# Side-chain preferences of a nanobody against a DUF3108 protein

The target was a DUF3108 domain-containing protein from Hydrocarboniphaga.

Target sequence: MAIPASALSPELLVSTTTQYEVYRDNKQLGVGKIELKPAGTPDCWSYSQEAYPSAWLRWLSGDILEQSHVCVVDGQLRPVAYRYNRSGVGASKENFSLRFDWPKKEVVYQNGDVKPLTDGIVDRLSMQLVLRDWLLSEQAATGKEPIGTKEVKFADRKKIDSYVFQIKAHEEVKTPAGTFKTTRLDRIDNDKRRAQFWLSPDNGYIVVKAEQQKEDDPPLKLLLKKMPTTSPTNSK

Starting nanobody, numbered sequentially along the chain: QLQLVESGGGLVQAGGSMRLSCAASRNIRNFIIGWHRQAPGKQRELVAKIYKTNTNYADSVKGRFTISRDNTKNTVYLQMNSLKVEDTAVYYCAAYDPKRVETYWGQGTQVTVSS

The predicted pose of the binder on its target:
Amino acid sequence: MAIPASALSPELLVSTTTQYEVYRDNKQLGVGKIELKPAGTPDCWSYSQEAYPSAWLRWLSGDILEQSHVCVVDGQLRPVAYRYNRSGVGASKENFSLRFDWPKKEVVYQNGDVKPLTDGIVDRLSMQLVLRDWLLSEQAATGKEPIGTKEVKFADRKKIDSYVFQIKAHEEVKTPAGTFKTTRLDRIDNDKRRAQFWLSPDNGYIVVKAEQQKEDDPPLKLLLKKMPTTSPTNSK
Amino acid sequence: QLQLVESGGGLVQAGGSMRLSCAASRNIRNFIIGWHRQAPGKQRELVAKIYKTNTNYADSVKGRFTISRDNTKNTVYLQMNSLKVEDTAVYYCAAYDPKRVETYWGQGTQVTVSS
């Protein structure tokens, strides 16, 4: 019997703020914040990620903001817009935005380029929501720790790309916010650019730890700084 | 562990040119190198940076200043043209190792632009 694809996991879209410490080579680069909140229109949400580098590093990169405007249509997440913005010297060369035109089936890049838009394509931020929904849905369907793989197609800076994630472990992770049981996702489509996410089933599969690594460079690491805060405004 | 020594500052008339140098005690090929300045009564600001071949400039100096590097001499340069009185400041060289999260500063060199 097929389960209708008409609804997202009820735990997914809850107004939430999570705070992180950001590290490389065991030294803190700064702090970050991930926030999910209702947008100004029905069934739409703002999903944002902010990075605040340490004082002297801010001269090089400025503060960084990523934002996805994403809506729920027929029980699926559909991004509408994505932007990456930073301040500081050189920002104009790095800032960009995407628009998702679902009626025309087009991803429209800031430079005017257009790529085909098909069902399931998301952006770099809303990909996180897709992965969380996948894990929540698998656990709800089986009552057991999830297993398997997930391919996510997304509009990247210059092209439509895809990542493949595999559930590799269920393990405890210590963070400044405490110790969490986690499901670990590993990116498996690229040997040279690795990514790992540790997500907490007891907290709606929020990310409590993340690492990414290019070749043999020291990894960039995020650790949950404080327990997330939630708001009852998501139902209004 | 990494020493940076600026040179080339001094007095120059408005409209003139000046070239600053930042000599490093070892290979800086993989560092982000920045020129900063601090005018009297103002906060220090980044005016130019270079990483490998990628250069970036503050709007206040774009088109007038050029940052460049010579990796064989472990030296970074700031060519300053069309100098204005408001360019008067102490200029500092800084090196940042993004993999090790380490930063090094020079002692600074005074640039004074007279009208």
């Amino acid at each position: 019997m097929a389960i209708p694809a008409s609804a997202l996991s009820p735990e997914l879209l809850v107004s939430t703020t999570t705070q992180y410490e950001v590290y490389r080579d065991n030294k803190q680069l700064g702090v970050g914040k991930i926030e999910l909140k209702p947008a100004g229109t029905p069934d739409c949400w703002s999903y944002s990620q902010e990075a605040y580098p340490s004082a002297w590093l801010r001269w090089l990169s400025g503060d960084i903001l990523e934002q996805s405007h994403v809506c729920v249509v027929d029980g699926q997440l559909r991004p509408v817009a994505y932007r990456y913005n930073r301040s500081g010297v050189g920002a104009s060369k790095e800032n960009f935005s995407l628009r998702f035109d679902w009626p025309k089936k087009e991803v429209v890049y800031q430079n005017g380029d257009v790529k085909p838009l098909t069902d399931g394509i998301v952006d770099r931020l809303s990909m996180q929501l897709v992965l969380r929904d996948w894990l929540l849905s698998e656990q709800a369907a089986t009552g057991k720790e999830p297993i398997g793989t997930k391919e996510v197609k997304f509009a990247d800076r210059k092209k439509i790309d895809s990542y493949v994630f595999q559930i590799k472990a269920h393990e405890e992770v210590k963070t400044p916010a405490g110790t969490f049981k986690t499901t670990r996702l590993d990116r498996i489509d690229n040997d040279k650019r690795r990514a790992q996410f540790w997500l907490s089933p007891d907290n709606g599969y929020i990310v409590v730890k993340a690492e990414q690594q290019k070749e043999d460079d020291p990894p960039l690491k995020l650790l949950l700084k404080k327990m997330p805060t939630t708001s009852p405004t998501n139902s209004k | 562990q990494l020493q940076l020594v600026e040179s080339g500052g001094g007095l120059v008339q408005a409209g003139g040119s000046m070239r600053l140098s930042c000599a490093a005690s070892r290979n800086i090929r993989n560092f982000i190198i920045g020129w900063h300045r601090q005018a009297p009564g103002k906060q220090r600001e980044l005016v130019a940076k270079i990483y490998k071949t990628n250069t970036n400039y503050a709007d206040s100096v774009k088109g007038r200043f050029t940052i460049s590097r010579d990796n064989t001499k472990n030296t970074v340069y700031l060519q300053m043209n069309s100098l204005k009185v408001e360019d008067t400041a102490v200029y500092y060289c800084a090196a940042y190792d993004p993999k090790r999260v380490e930063t090094y500063w020079g002692q600074g060199t005074q640039v004074t632009v007279s009208s």

All structures and binding outcomes were predicted from modelled complexes rather than measured.

## CDR3 and the target's tryptophans

Round 1 combined Y96→F + R100→T in the binder's CDR3. Y96 had rested against target W56 and L60, while R100 had formed a salt bridge with target D25 and a backbone hydrogen bond with target K27. The pair was predicted to weaken binding greatly. No reliable complex emerged, and the loss could not be assigned to either substitution.

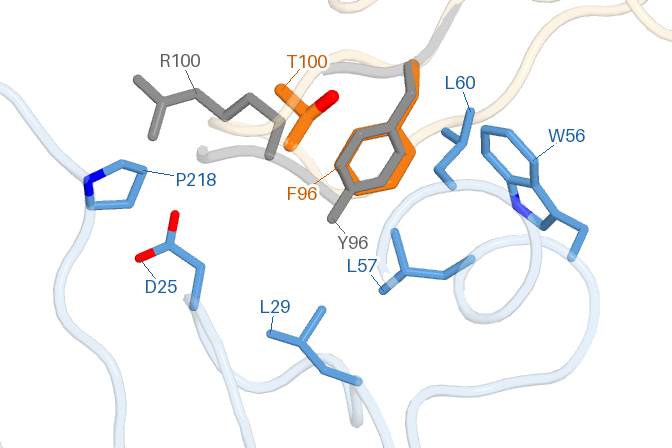
Y96→F + R100→T near target D25, W56 and L60, with old side chains in gray, new ones in orange and target residues in blue. In every panel, a dashed line is a polar contact in that particular model; only those that persist from model to model count as bonds in the text.

Round 2, again from the starting design, made K99→Y at a lysine that had touched target P218 and formed a salt bridge with target D217. The prediction was a large reduction in affinity. The variant could not be placed with confidence, possibly because a bulky, neutral ring suited the acidic neighbour less well than a flexible cation.

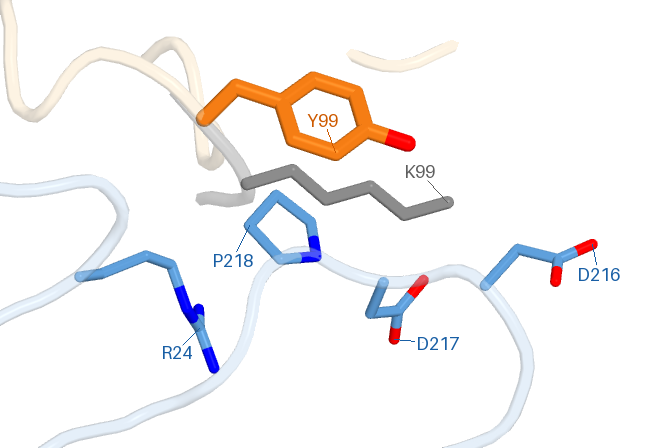
K99→Y beside target R24, D216, D217 and P218.

Round 3 introduced T103→L, where threonine had contacted target W56. The substitution strengthened predicted binding, and the variant became the parent. Leucine reached both W56 and the helical W59 of the target, probably covering their rings better than a small, polar side chain could. Elsewhere, binder I32 and A94 gained contact with W59, and binder N56 gained a hydrogen bond to target K93. Binder K49 lost its contacts with target V89, but also its proximity to the like charge of target R86.

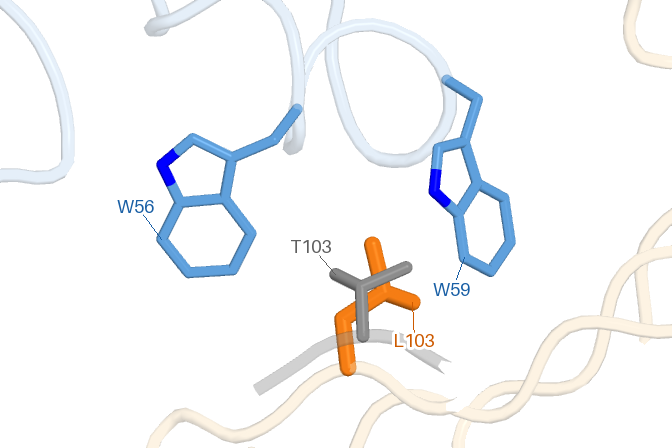
T103→L beside target W56 and W59.

In round 4, L103→Y replaced the leucine lying against those two tryptophans. The change was computed to be strongly unfavorable and gave no dependable binding pose. Taken with the threonine result, this suggested a site that rewarded moderate aliphatic bulk but poorly accommodated a long, rigid ring with a polar tip.

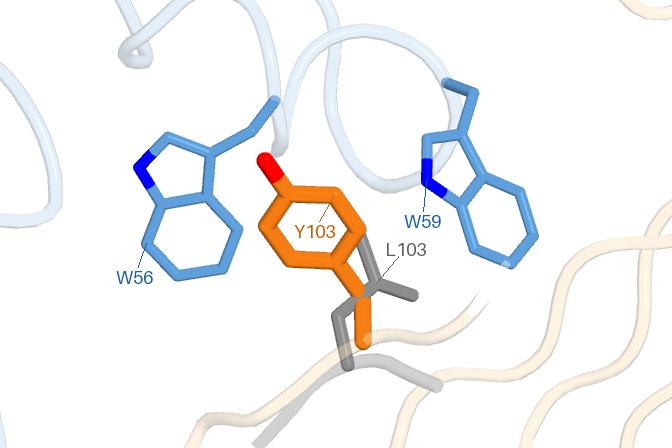
L103→Y beside target W56 and W59.

## The flanks near target V89 and K27

Round 5 made A58→W in CDR2, where alanine had only grazed V89 in a target loop. Here, predicted binding got worse. The tryptophan and binder N56 both packed against V89, but binder T55 and N56 lost their hydrogen bonds to target K93. The ring may have shifted CDR2, trading polar bonds for less useful packing.

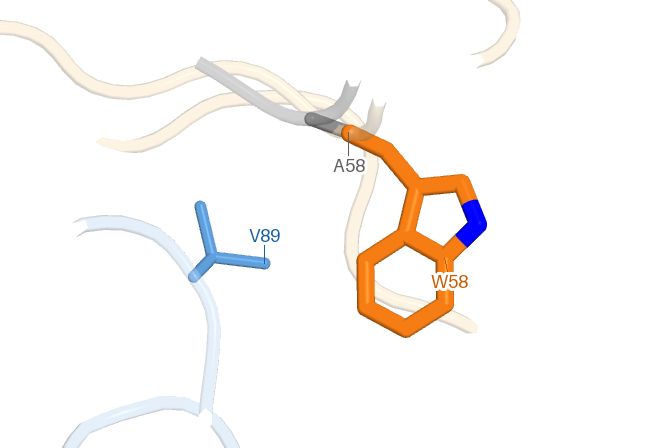
A58→W beside target V89.

Round 6 paired I33→M + R100→Q. I33, in CDR1, had scarcely met target W59, and R100 had made its backbone hydrogen bond to target K27. The variant was classed as lower in predicted affinity. Methionine remained peripheral, glutamine kept only a glancing contact with K27, and the bond from binder N56 to target K93 disappeared. The lost hydrogen bonds offered a plausible cause, although neither substitution was tested alone.

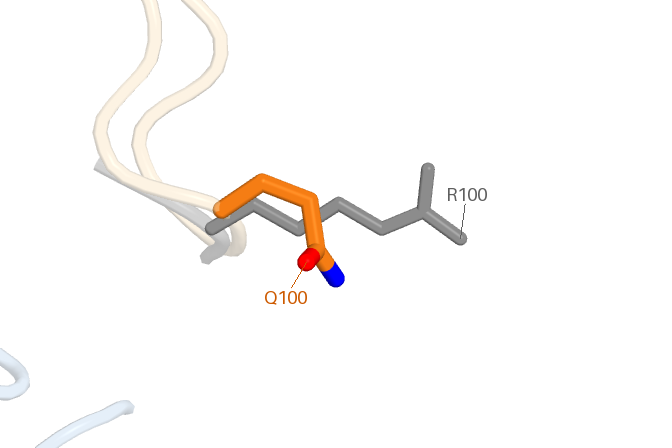
R100→Q, with no target residue close enough to be drawn.

Round 7 made N56→Y at the binder asparagine that had lain against target G90 and hydrogen-bonded to target K93. The substitution was predicted to weaken binding severely, and no convincing complex was obtained. A short amide could approach the glycine-containing loop closely, whereas tyrosine was probably too large to keep that geometry.

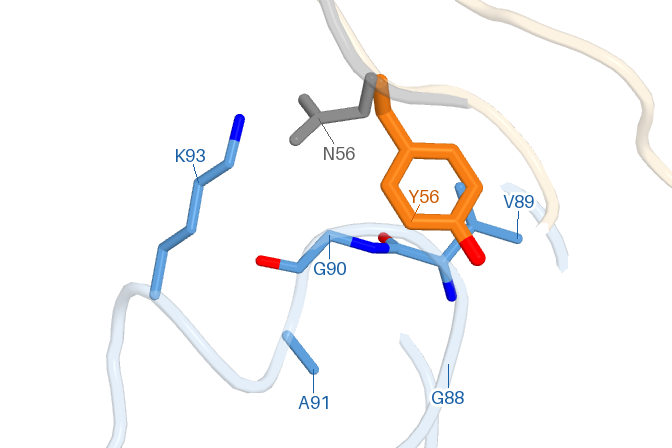
N56→Y laid onto the parent's pose, near target V89, G90 and K93.

## CDR3 between the hydrophobic patch and the basic strands

Round 8 tested Y96→F alone. In the parent, this tyrosine had contacted target W56, L57, W59 and L60. The prediction was essentially unchanged affinity, and the parent was retained. Phenylalanine kept the same contacts, implying that the hydroxyl was dispensable. This pointed to R100→T as the likelier liability in round 1, although that round had used a different parent.

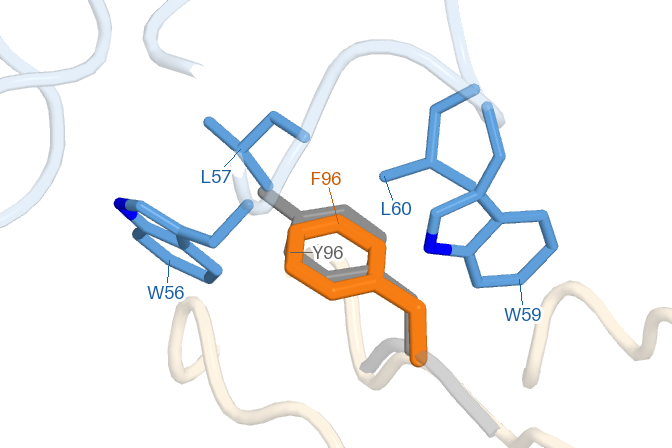
Y96→F among target W56, L57, W59 and L60.

Round 9 made R100→Y at the arginine linked to target K27 by a backbone hydrogen bond. The substitution weakened modelled binding. That bond survived, and binder N56, K99 and V101 gained packing against target V89, P218 and L29, respectively, but N56 again lost its bond to target K93. This loss, or the removal of positive charge near target D25, may have outweighed the added packing.

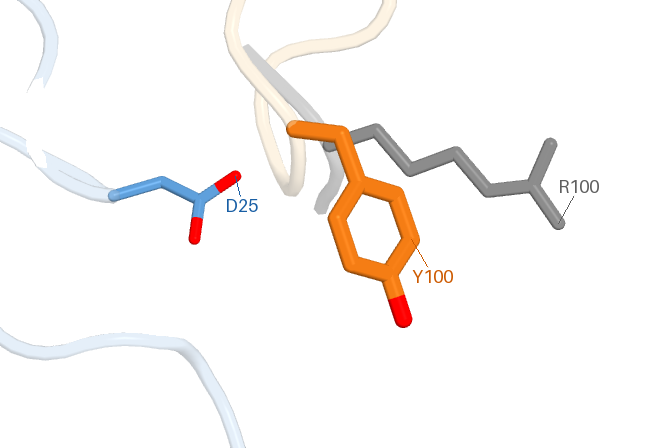
R100→Y beside target D25.

Round 10 combined A58→I + Y96→S, altering the alanine at the edge of target V89 and the ring spanning target W56, L57, W59 and L60. The combination was computed to be unfavorable. Isoleucine still hardly reached V89, and serine retained only W59 and L60. Binder K49, P98 and V101 gained contacts, while binder N56 and R100 lost their hydrogen bonds to the target. Because phenylalanine had been tolerated, removal of the ring was a reasonable explanation, but its effect was not isolated.

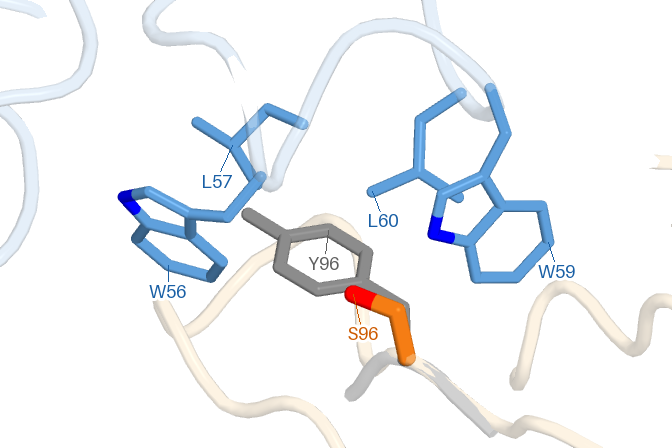
Y96→S among target W56, L57, W59 and L60.

Round 11 introduced V101→E. Valine had packed against the target's strand residues R24 and K27 and made a backbone hydrogen bond to K27. With glutamate, predicted binding became far worse, and no pose could be trusted. Although the neighbours were basic, valine had probably lain along their hydrocarbon stems, where a carboxylate would shed water without necessarily reaching a charged tip.

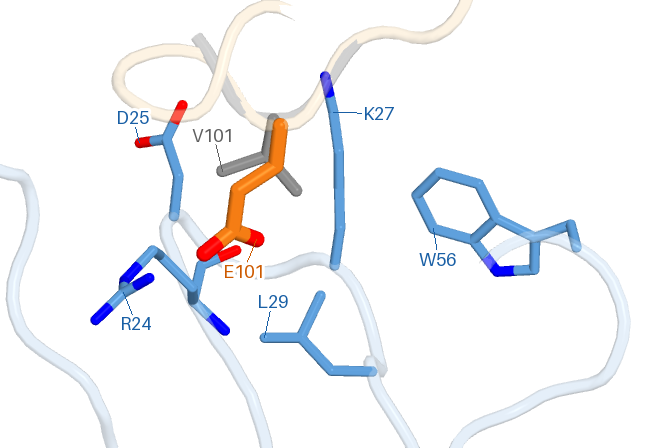
V101→E laid onto the parent's pose, near target R24, D25, K27, L29 and W56.

## Around target W59 and the edges of the interface

Round 12 joined Y57→M + A94→V. Binder Y57 had only brushed target V89, whereas A94 had sat against target W59. The variant was predicted to have lower affinity. Methionine remained marginal and valine still touched W59, so the contacts did not explain the decline.

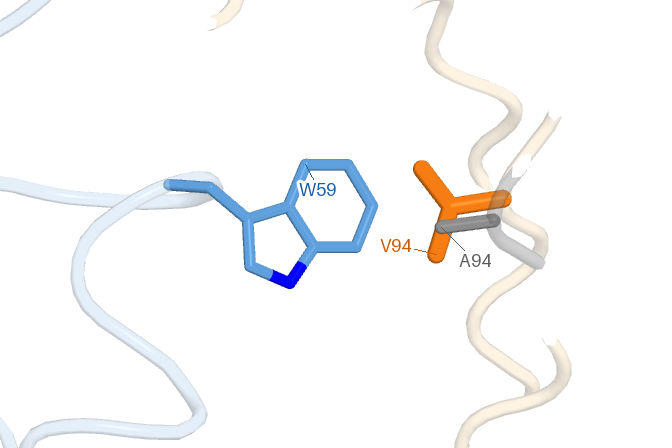
A94→V beside target W59.

Round 13 made I32→Y in CDR1, where isoleucine had contacted target W59 and L60. The substitution was predicted to strengthen binding and joined L103 in the new parent. Tyrosine itself touched only L60, but binder K49 gained hydrogen bonds to the backbone of target W59 and V89, and binder N56 gained packing against V89. The benefit may therefore have been indirect, arising from better seating of CDR2.

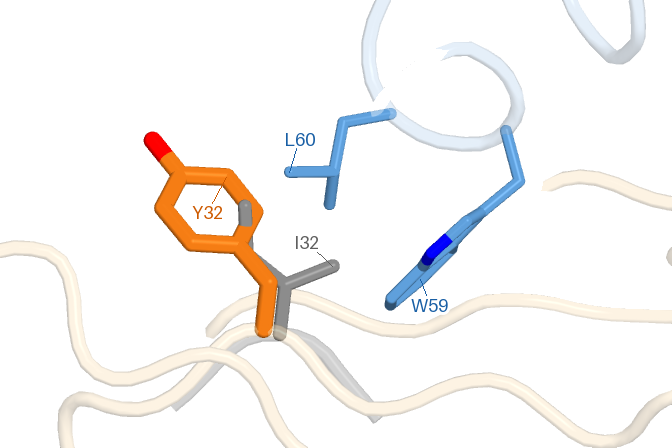
I32→Y beside target W59 and L60.

Round 14 combined Y57→W + A94→I, again changing the tyrosine that skirted target V89 and the alanine against target W59. The prediction was reduced affinity, with unchanged contacts that offered no explanation. As in round 12, a β-branched residue at position 94 might have crowded W59, but position 57 had changed both times.

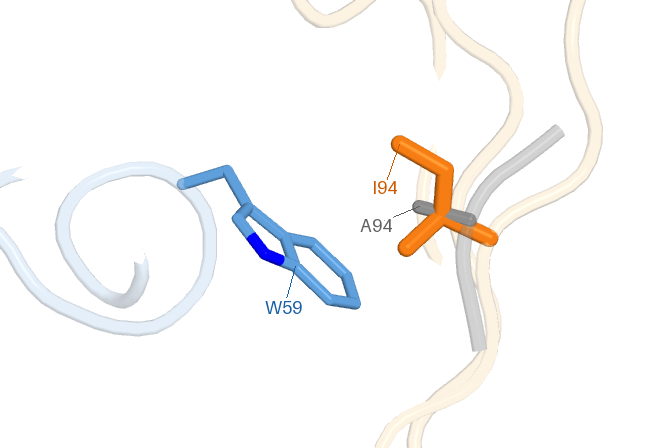
A94→I beside target W59.

Round 15 paired Y51→H + E102→T. Y51, in CDR2, had made no persistent target contact, and E102, in CDR3, had only grazed target K27 in the parent. The pair strengthened predicted binding and was kept. Histidine likewise had no stable partner, threonine hydrogen-bonded to K27, and binder A94 lost contact with target W59. The new hydrogen bond was a plausible contributor, though an indirect effect of H51 could not be excluded.

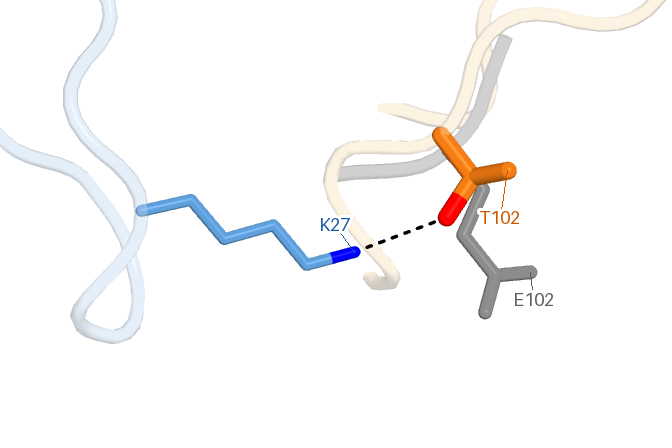
E102→T beside target K27.

## What the target favored

The best design overall carried I32→Y + Y51→H + E102→T + T103→L. It had a confidently modelled interface and was predicted to bind far better than the start.

Final sequence: QLQLVESGGGLVQAGGSMRLSCAASRNIRNFYIGWHRQAPGKQRELVAKIHKTNTNYADSVKGRFTISRDNTKNTVYLQMNSLKVEDTAVYYCAAYDPKRVTLYWGQGTQVTVSS

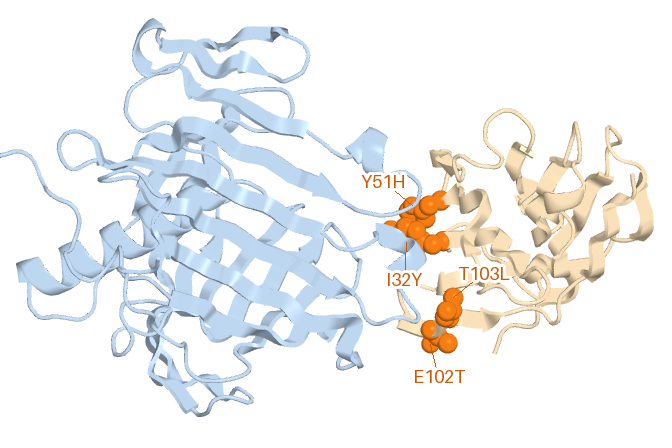
The whole final complex, with the target in pale blue, the binder in pale orange and side chains that differ from the start as orange spheres.

The predictions favored nonpolar cover for target W56, L57, W59 and L60. On the binder, this meant leucine at 103 and an aromatic ring at 96, supported by Y32 and framework residues H36 and L46. On one flank, they favored the hydrogen bonds from binder K49 to the target backbone and from T55 and the compact N56 to target K93. The N56 bond was missing from several poorer variants. On the other flank, around target R24 and K27, they favored binder R100 and a small hydrophobic residue at 101, with lysine retained at 99. T102 was favored in combination with H51.

The predictions argued against tyrosine at binder positions 56, 99, 100 and 103, tryptophan at 58, glutamate at 101, and enlargement of A94 together with replacement of Y57. Added bulk helped only at selected positions, and extra packing did not improve predicted binding when the flanking hydrogen bonds were lost.